User: The target is hemerythrin from Geomonas.

Target sequence: MSIVFDENLRLGHPGIDRQHQEMLEQINKLSEKLTEGADDIEVRDVLDFLYAYANKHFFEEEKLMQSCNYYGLYKQQKAHAQFKQETQDLQQMLRKKRSSLDLAHQVETSLFKYFIEHIDGLDREFADYLKMNNLQAFKITAPGAPLKP

Starting minibinder: GRKKKIAEKLMKRLRDFFKSKGDVSSKKIEKVFEMMEKYLDKMVKQSGGKLSLQDFMQIVQFMYNMLDEHGLFNDSDTSPVSKLFNEAIAEARQ

Predicted starting complex, target first:
């Protein structure tokens, strides 16, 4: 399964949109590797990168929310914790040698679903807050280049 | 003060929205809004009757968290509710 990052997923904040695009690309890559039956090392490397990227993304997002007194910070933190937990659950499934089919199903039913619903819900709400309150100049730093050289 | 009136107007608009939806009992809605009203009164008293913008932002954060924690939100409510909050905040900033 893969999902294209298109205009429906753009929030209108370049930094956030770039990080969301990178995360989606990693989830797509994870799903592709699982479907192809890639070895456990390749799957682990993608999964560990996704976890690290998401943690940095959430940290920077939450700092931005704090700096602009965003009213929805706690709800965002709870959602971010859920994503991190689901990623850790996948890491544990891989360590316990669960089948690629089981992991692929989990990626589809949890990571993809959560990511899309989070963007269209909570992240859109925050982007609207920035726009409505003339705070779009607040910057978020990309965690780094995708799949660094 | 002005920010108190903005907060009261926001609270009324939120109350009306959730009552019109009919998804949650009137008893639960009134209980949650009573808690929000007490918090507003406390903040106004502590500020000597004049809420700063920081005070106002704390009040709206409390309101949002109370709605979330008590399960008043559902998926279809996020956009209408956030619009009410953002309009109140924009008004408070001038």
């Amino acid at each position: 399964m893969s999902i294209v990052f298109d205009e429906n997923l753009r929030l209108g904040h370049p930094g956030i949109d770039r990080q969301h695009q990178e995360m989606l690309e990693q989830i797509n890559k994870l799903s592709e590797k699982l479907t192809e039956g890639a070895d456990d090392i390749e799957v682990r490397d993608v999964l560990d990168f996704l976890y690290a990227y998401a943690n940095k993304h959430f940290f920077e997002e939450e700092k931005l929310m704090q700096s602009c007194n965003y009213y929805g910070l706690y709800k965002q933190q709870k959602a971010h914790a859920q994503f991190k937990q689901e990623t850790q659950d996948l890491q544990q499934m891989l360590r316990k040698k669960r089948s690629s089919l089981d992991l692929a199903h989990q990626v589809e039913t949890s990571l993809f679903k959560y990511f899309i619903e989070h963007i269209d819900g909570l992240d859109r709400e925050f982007a609207d807050y920035l726009k409505m309150n003339n705070l779009q100049a607040f910057k978020i730093t990309a965690p780094g280049a995708p799949l660094k050289p | 003060g002005r920010k108190k009136k903005i907060a009261e107007k926001l609270m009324k608009r939120l109350r009306d929205f959730f009552k019109s939806k009919g998804d949650v009992s009137s008893k639960k809605i009134e209980k949650v809004f009573e808690m929000m009203e007490k918090y507003l009164d406390k903040m106004v008293k502590q500020s000597g009757g004049k809420l700063s913008l920081q005070d106002f932002m704390q009040i709206v954060q409390f309101m949002y968290n109370m709605l979330d924690e008590h399960g008043l939100f559902n998926d279809s409510d996020t956009s209408p509710v956030s619009k009410l909050f953002n309009e109140a905040i924009a008004e408070a900033r001038q």

Advisor: None of these binders has been made or tested, so all structures and outcomes are predictions.

User: What does N65→F/R93→Y do to the binder?

Advisor: Binder N65, on helix 3, rests against target Y74, and R93, on helix 4, hydrogen-bonds to target N133. The design ranks lower than the start. F65 still meets Y74, but Y93 has no lasting contact. Losing the arginine's bond may contribute, although binder Q61 and A90 gain hydrogen bonds.

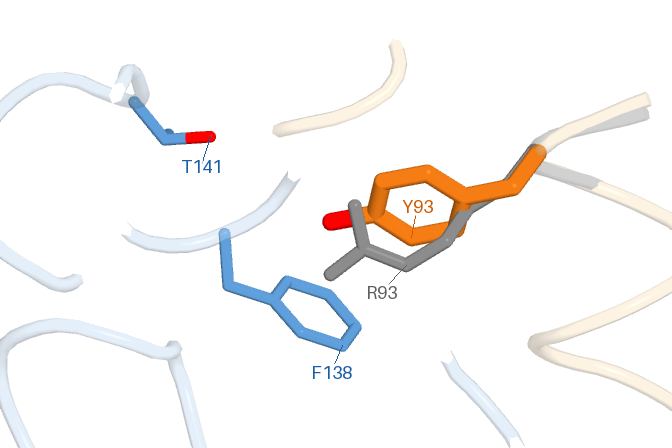
R93→Y with the old binder laid onto the new pose, the old side chain gray, the new one orange and target F138 and T141 blue. Dashes in these pictures mark polar contacts in a single prediction; a bond that most other predictions lack is treated as absent in the text.

User: And F73→Y/F85→Q?

Advisor: Binder F73, in a loop, grazes target K75, while F85, on helix 4, lies against target Y71. The modelled interface deteriorates sharply. Y73 contacts K75 and hydrogen-bonds to target E125, and Q85 still meets Y71, so the contacts don't explain the drop.

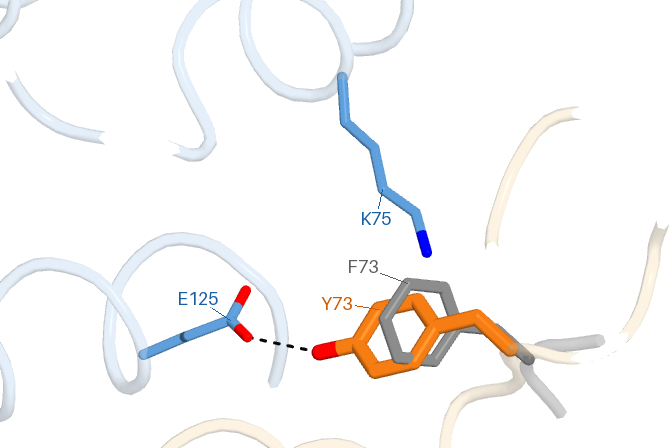
F73→Y beside target K75 and E125.

User: What about Y64→L/N86→F?

Advisor: Binder Y64, on helix 3, touches target Y71, G72, K75 and E125, hydrogen-bonding to the last. N86, on helix 4, bonds to target Y71 and touches Y129 and M132. This design ranks far lower than the start, and the binder cannot be placed reliably. Losing either the broad ring or the polar group at 86 could be responsible.

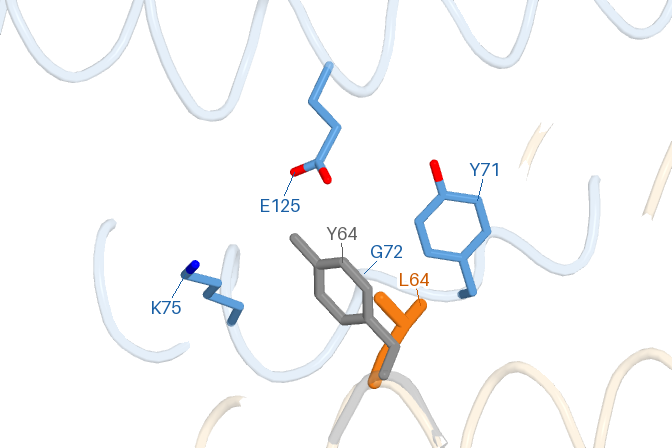
Y64→L laid onto the earlier design's pose, with target Y71, G72, K75 and E125.

User: How does Y64→H/R93→E fare?

Advisor: It replaces the same tyrosine and the arginine bonded to target N133. Again the modelled interface deteriorates greatly, leaving no dependable placement. Histidine may be too small to cover the tyrosine's patch, but the charge reversal at 93 could also matter.

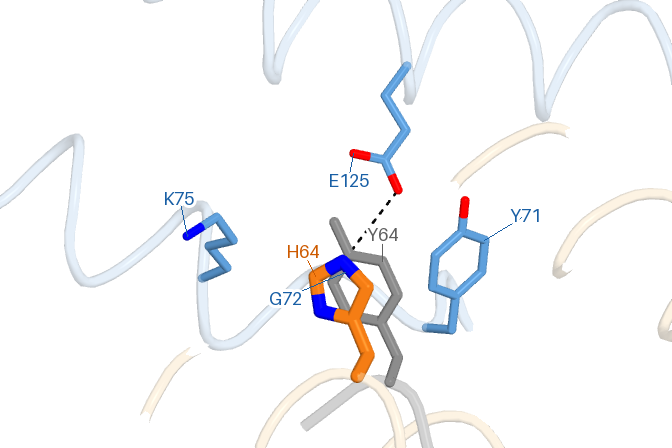
Y64→H with target Y71, G72, K75 and E125.

User: What happens with S79→R/F85→A?

Advisor: On binder helix 4, S79 has no consistent partner and F85 leans on target Y71. The design ranks higher and becomes the best design so far. R79 reaches target E125, A85 still touches Y71, and the backbone of binder S82 bonds to Y71, though binder Y64 loses E125. A long, positive side chain plausibly suits that acidic neighbour, but neither mutation is tried alone.

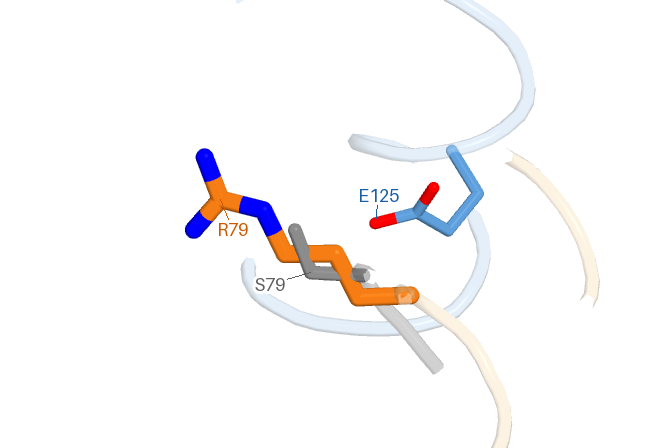
S79→R beside target E125.

User: From there, what about D68→Q/S82→T?

Advisor: Binder D68, on helix 3, forms salt bridges with target K75 and K78. S82, on helix 4, touches target E125 besides its backbone bond to Y71. The result ranks far lower. Q68 still touches K75 but forms neither bridge, and T82 meets Y71 and E125 without the backbone bond. Removing a negative charge beside two lysines is a likely cost, and threonine's extra methyl may be another.

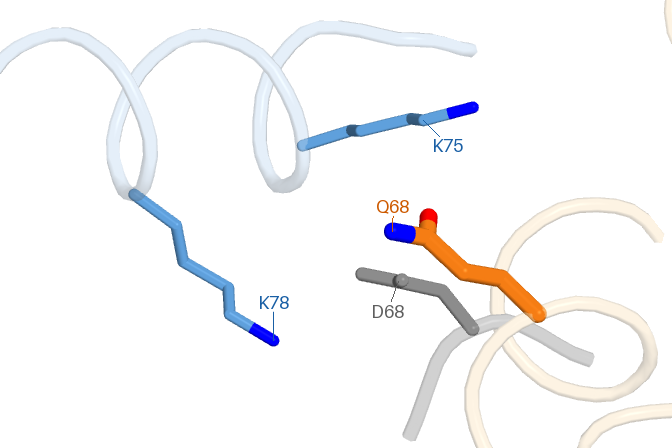
D68→Q with target K75 and K78.

User: And A85→F/I89→T?

Advisor: Both residues sit on binder helix 4 and touch target Y71. The modelled interface improves, and both mutations carry forward. The restored F85 keeps Y71, while T89 lies against target Y129 and hydrogen-bonds to N133. Binder E87, A90 and R93 gain contacts with target M132, N133 and C68, respectively. Threonine's hydroxyl offers a bond that isoleucine cannot, which may help seat this end of the helix.

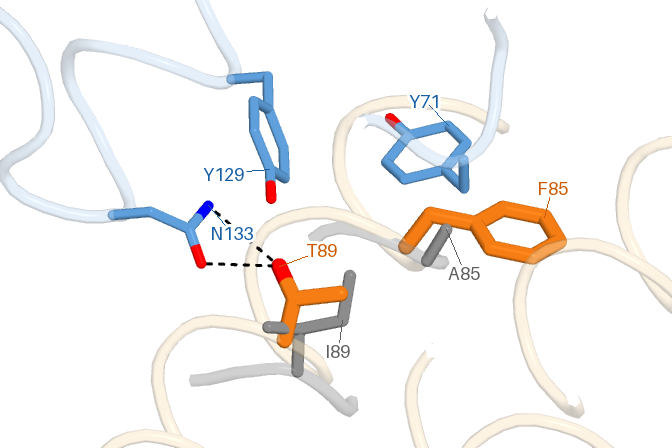
A85→F/I89→T with target Y71, Y129 and N133.

User: What does K83→W/A90→Q do?

Advisor: On binder helix 4, K83 has no regular target contact, and A90 bonds through its backbone to target N133. The ranking is essentially unchanged, so neither is kept. W83 touches target M132 and Q90 bonds to that residue's backbone, but binder E87 loses its contact there, so gains and losses may cancel.

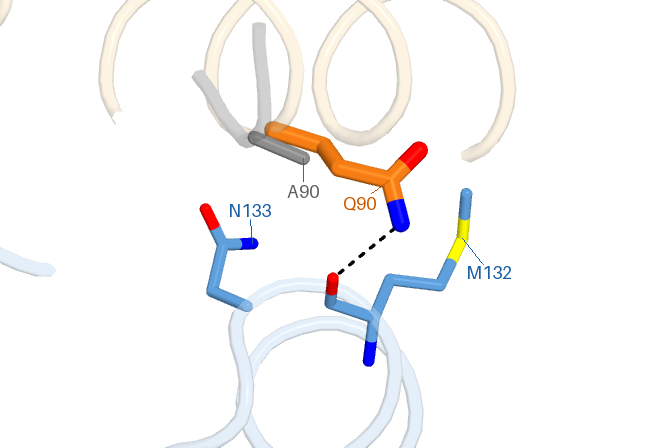
A90→Q with target M132 and N133.

User: How about N65→W/D75→E?

Advisor: Binder N65 touches target Y74, while D75, on helix 4, has no stable partner on the target. This ranks lower than the best design so far. W65 keeps Y74 and E75 gains nothing, so the contacts offer no clear cause.

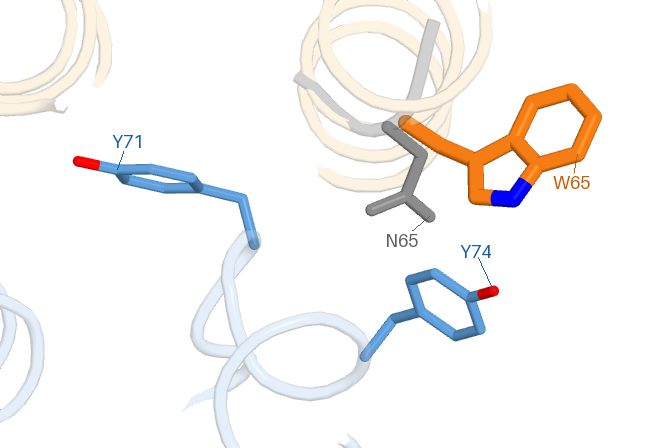
N65→W with target Y71 and Y74.

User: And R79→H/R93→K?

Advisor: Binder R79 now sits near the like charge of target R124. Binder R93 hydrogen-bonds to target Y129, N133 and the backbone of C68. Here the modelled interface deteriorates. H79 touches R124 and bonds to the backbone of target D120, but K93 retains only the Y129 bond. Lysine's single amine probably cannot span the partners that arginine's branched head reaches.

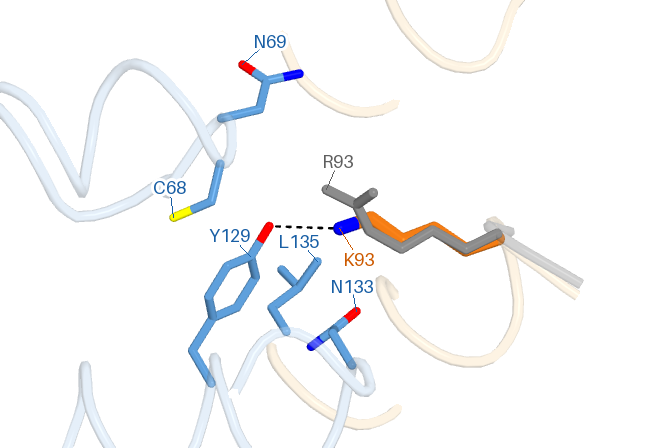
R93→K with target C68, N69, Y129, N133 and L135.

User: What comes of E69→D/E87→V?

Advisor: Binder E69, on helix 3, brushes target Y74, and E87, on helix 4, rests on target M132. The design ranks about level and is not carried forward. D69 forms a salt bridge with target K78, while V87 hardly reaches M132, perhaps an even trade.

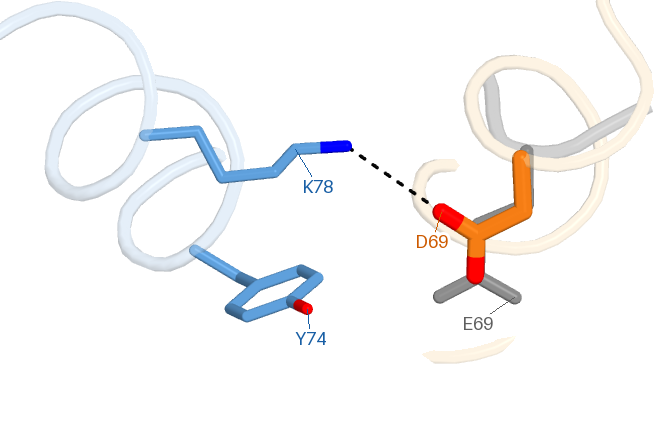
E69→D with target Y74 and K78.

User: What about S82→I/T89→W?

Advisor: Binder S82 contacts target Y71 and E125, and T89 contacts target Y129 and N133. The modelled interface deteriorates severely, and no trustworthy arrangement emerges. Both replacements are larger and lack the hydroxyl, so they may crowd helix 4 away from the target.

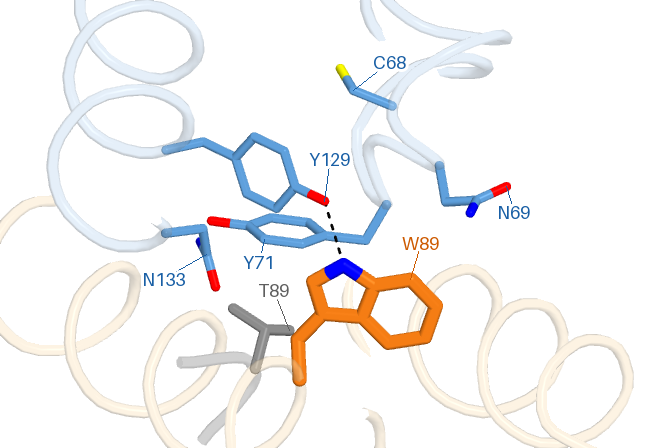
T89→W with target C68, N69, Y71, Y129 and N133.

User: And D68→Q/R79→E?

Advisor: Binder D68 bridges to target K75 and K78, and R79 lies near target R124. The design ranks far lower. Q68 hydrogen-bonds to K75 but loses both salt bridges, E79 finds no lasting partner, and binder S82 loses its backbone bond to target Y71. Both designs with Q68 fall steeply, suggesting that the charge matters, though each has a second mutation.

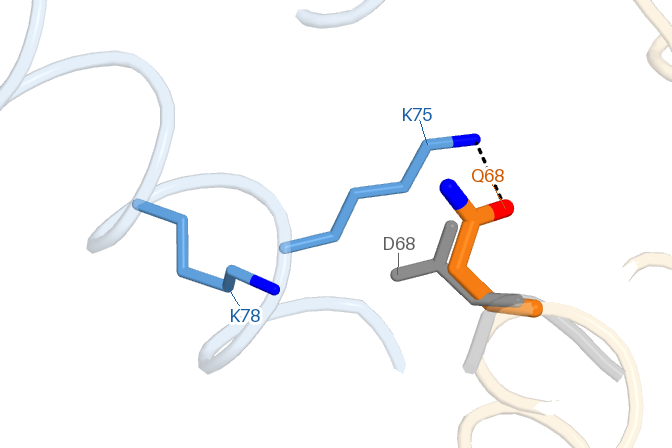
D68→Q beside target K75 and K78.

User: How does N65→W/R79→W do?

Advisor: The old binder residues lie by target Y74 and R124, respectively. Against the best design so far, it ranks lower. Each tryptophan rests on the same neighbour, and binder E69 gains a salt bridge with target K78. The contacts leave the decline unexplained, but every design with an aromatic at 65 has ranked lower.

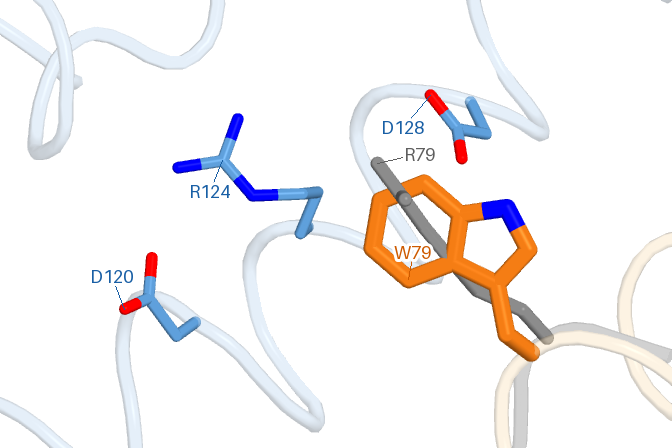
R79→W with target D120, R124 and D128.

User: What about T78→S/N86→T?

Advisor: On binder helix 4, T78 touches target E125, while N86 bonds to target Y71 and lies against Y71, Y129 and M132. The modelled interface improves, making this the best design so far. S78 hydrogen-bonds to E125. T86 keeps the Y71 bond and the Y129 and M132 contacts, and adds a backbone bond to target N133. Binder S82 gains another bond to Y71. The compact hydroxyl side chains may let the helix settle more closely.

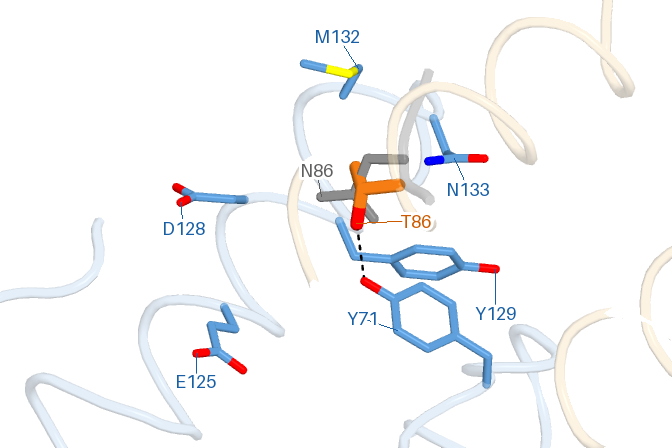
N86→T with target Y71, E125, D128, Y129, M132 and N133.

User: And Y64→R/S82→T?

Advisor: Binder Y64 covers target Y71, G72 and K75. S82 bonds to target Y71 through both backbone and side chain, and touches E125. The design ranks far lower, with the binder's position left uncertain. Arginine might be repelled by K75, and threonine might crowd Y71.

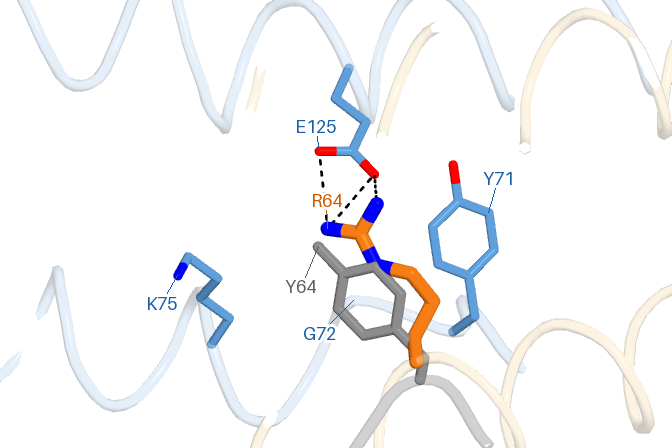
Y64→R with target Y71, G72, K75 and E125.

User: What does S82→R/E87→L do?

Advisor: It replaces that same serine and the binder glutamate resting on target M132. The modelled interface deteriorates steeply. R82 forms a salt bridge with target E125, but loses the Y71 bonds and approaches the positive K75. L87 only skims M132, and binder S78, R79 and T86 lose hydrogen bonds. A bulky residue at 82 probably disturbs the surrounding network.

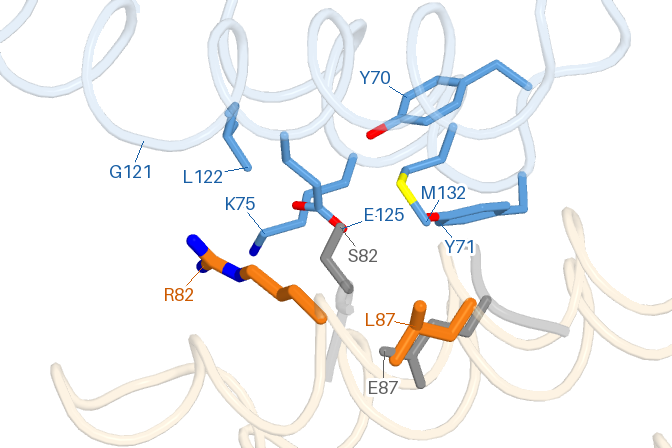
S82→R/E87→L with target Y70, Y71, K75, G121, L122, E125 and M132.

User: Which design is best overall?

Advisor: The one carrying T78→S/S79→R/N86→T/I89→T, which ranks far higher than the start and has a confidently predicted interface.

Its sequence: GRKKKIAEKLMKRLRDFFKSKGDVSSKKIEKVFEMMEKYLDKMVKQSGGKLSLQDFMQIVQFMYNMLDEHGLFNDSDSRPVSKLFTEATAEARQ

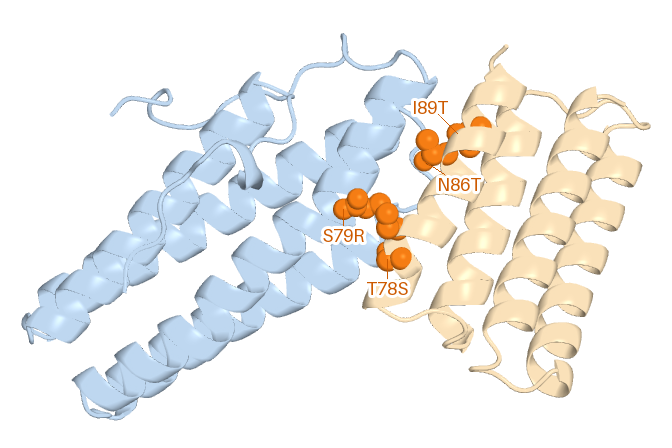
The whole final complex, with the target pale blue, the binder pale orange and side chains that differ from the start as orange spheres.

User: What does this target want from a binder?

Advisor: The predictions favor two helices gathered around target Y71, although paired mutations make each position's role an inference.

On binder helix 3, they favor tyrosine at 64, lying across target Y71, G72 and K75, and a negative charge at 68, facing target K75 and K78. On helix 4, they favor small hydroxyl side chains: S78 bonding to target E125, S82 and T86 to target Y71, and T89 to target N133. Arginine at binder 93 links target C68, Y129 and N133. Arginine also stays at binder 79, bonding to target D120 and E125 despite the nearby R124. Binder 85 meets Y71 as either phenylalanine or alanine in improved designs.

The predictions weigh against replacing binder Y64 or R93, neutralizing D68, enlarging S82 even to threonine, and placing aromatics at 65, 86 or 89. Close fit and well-placed hydrogen bonds appear to count for more here than added bulk.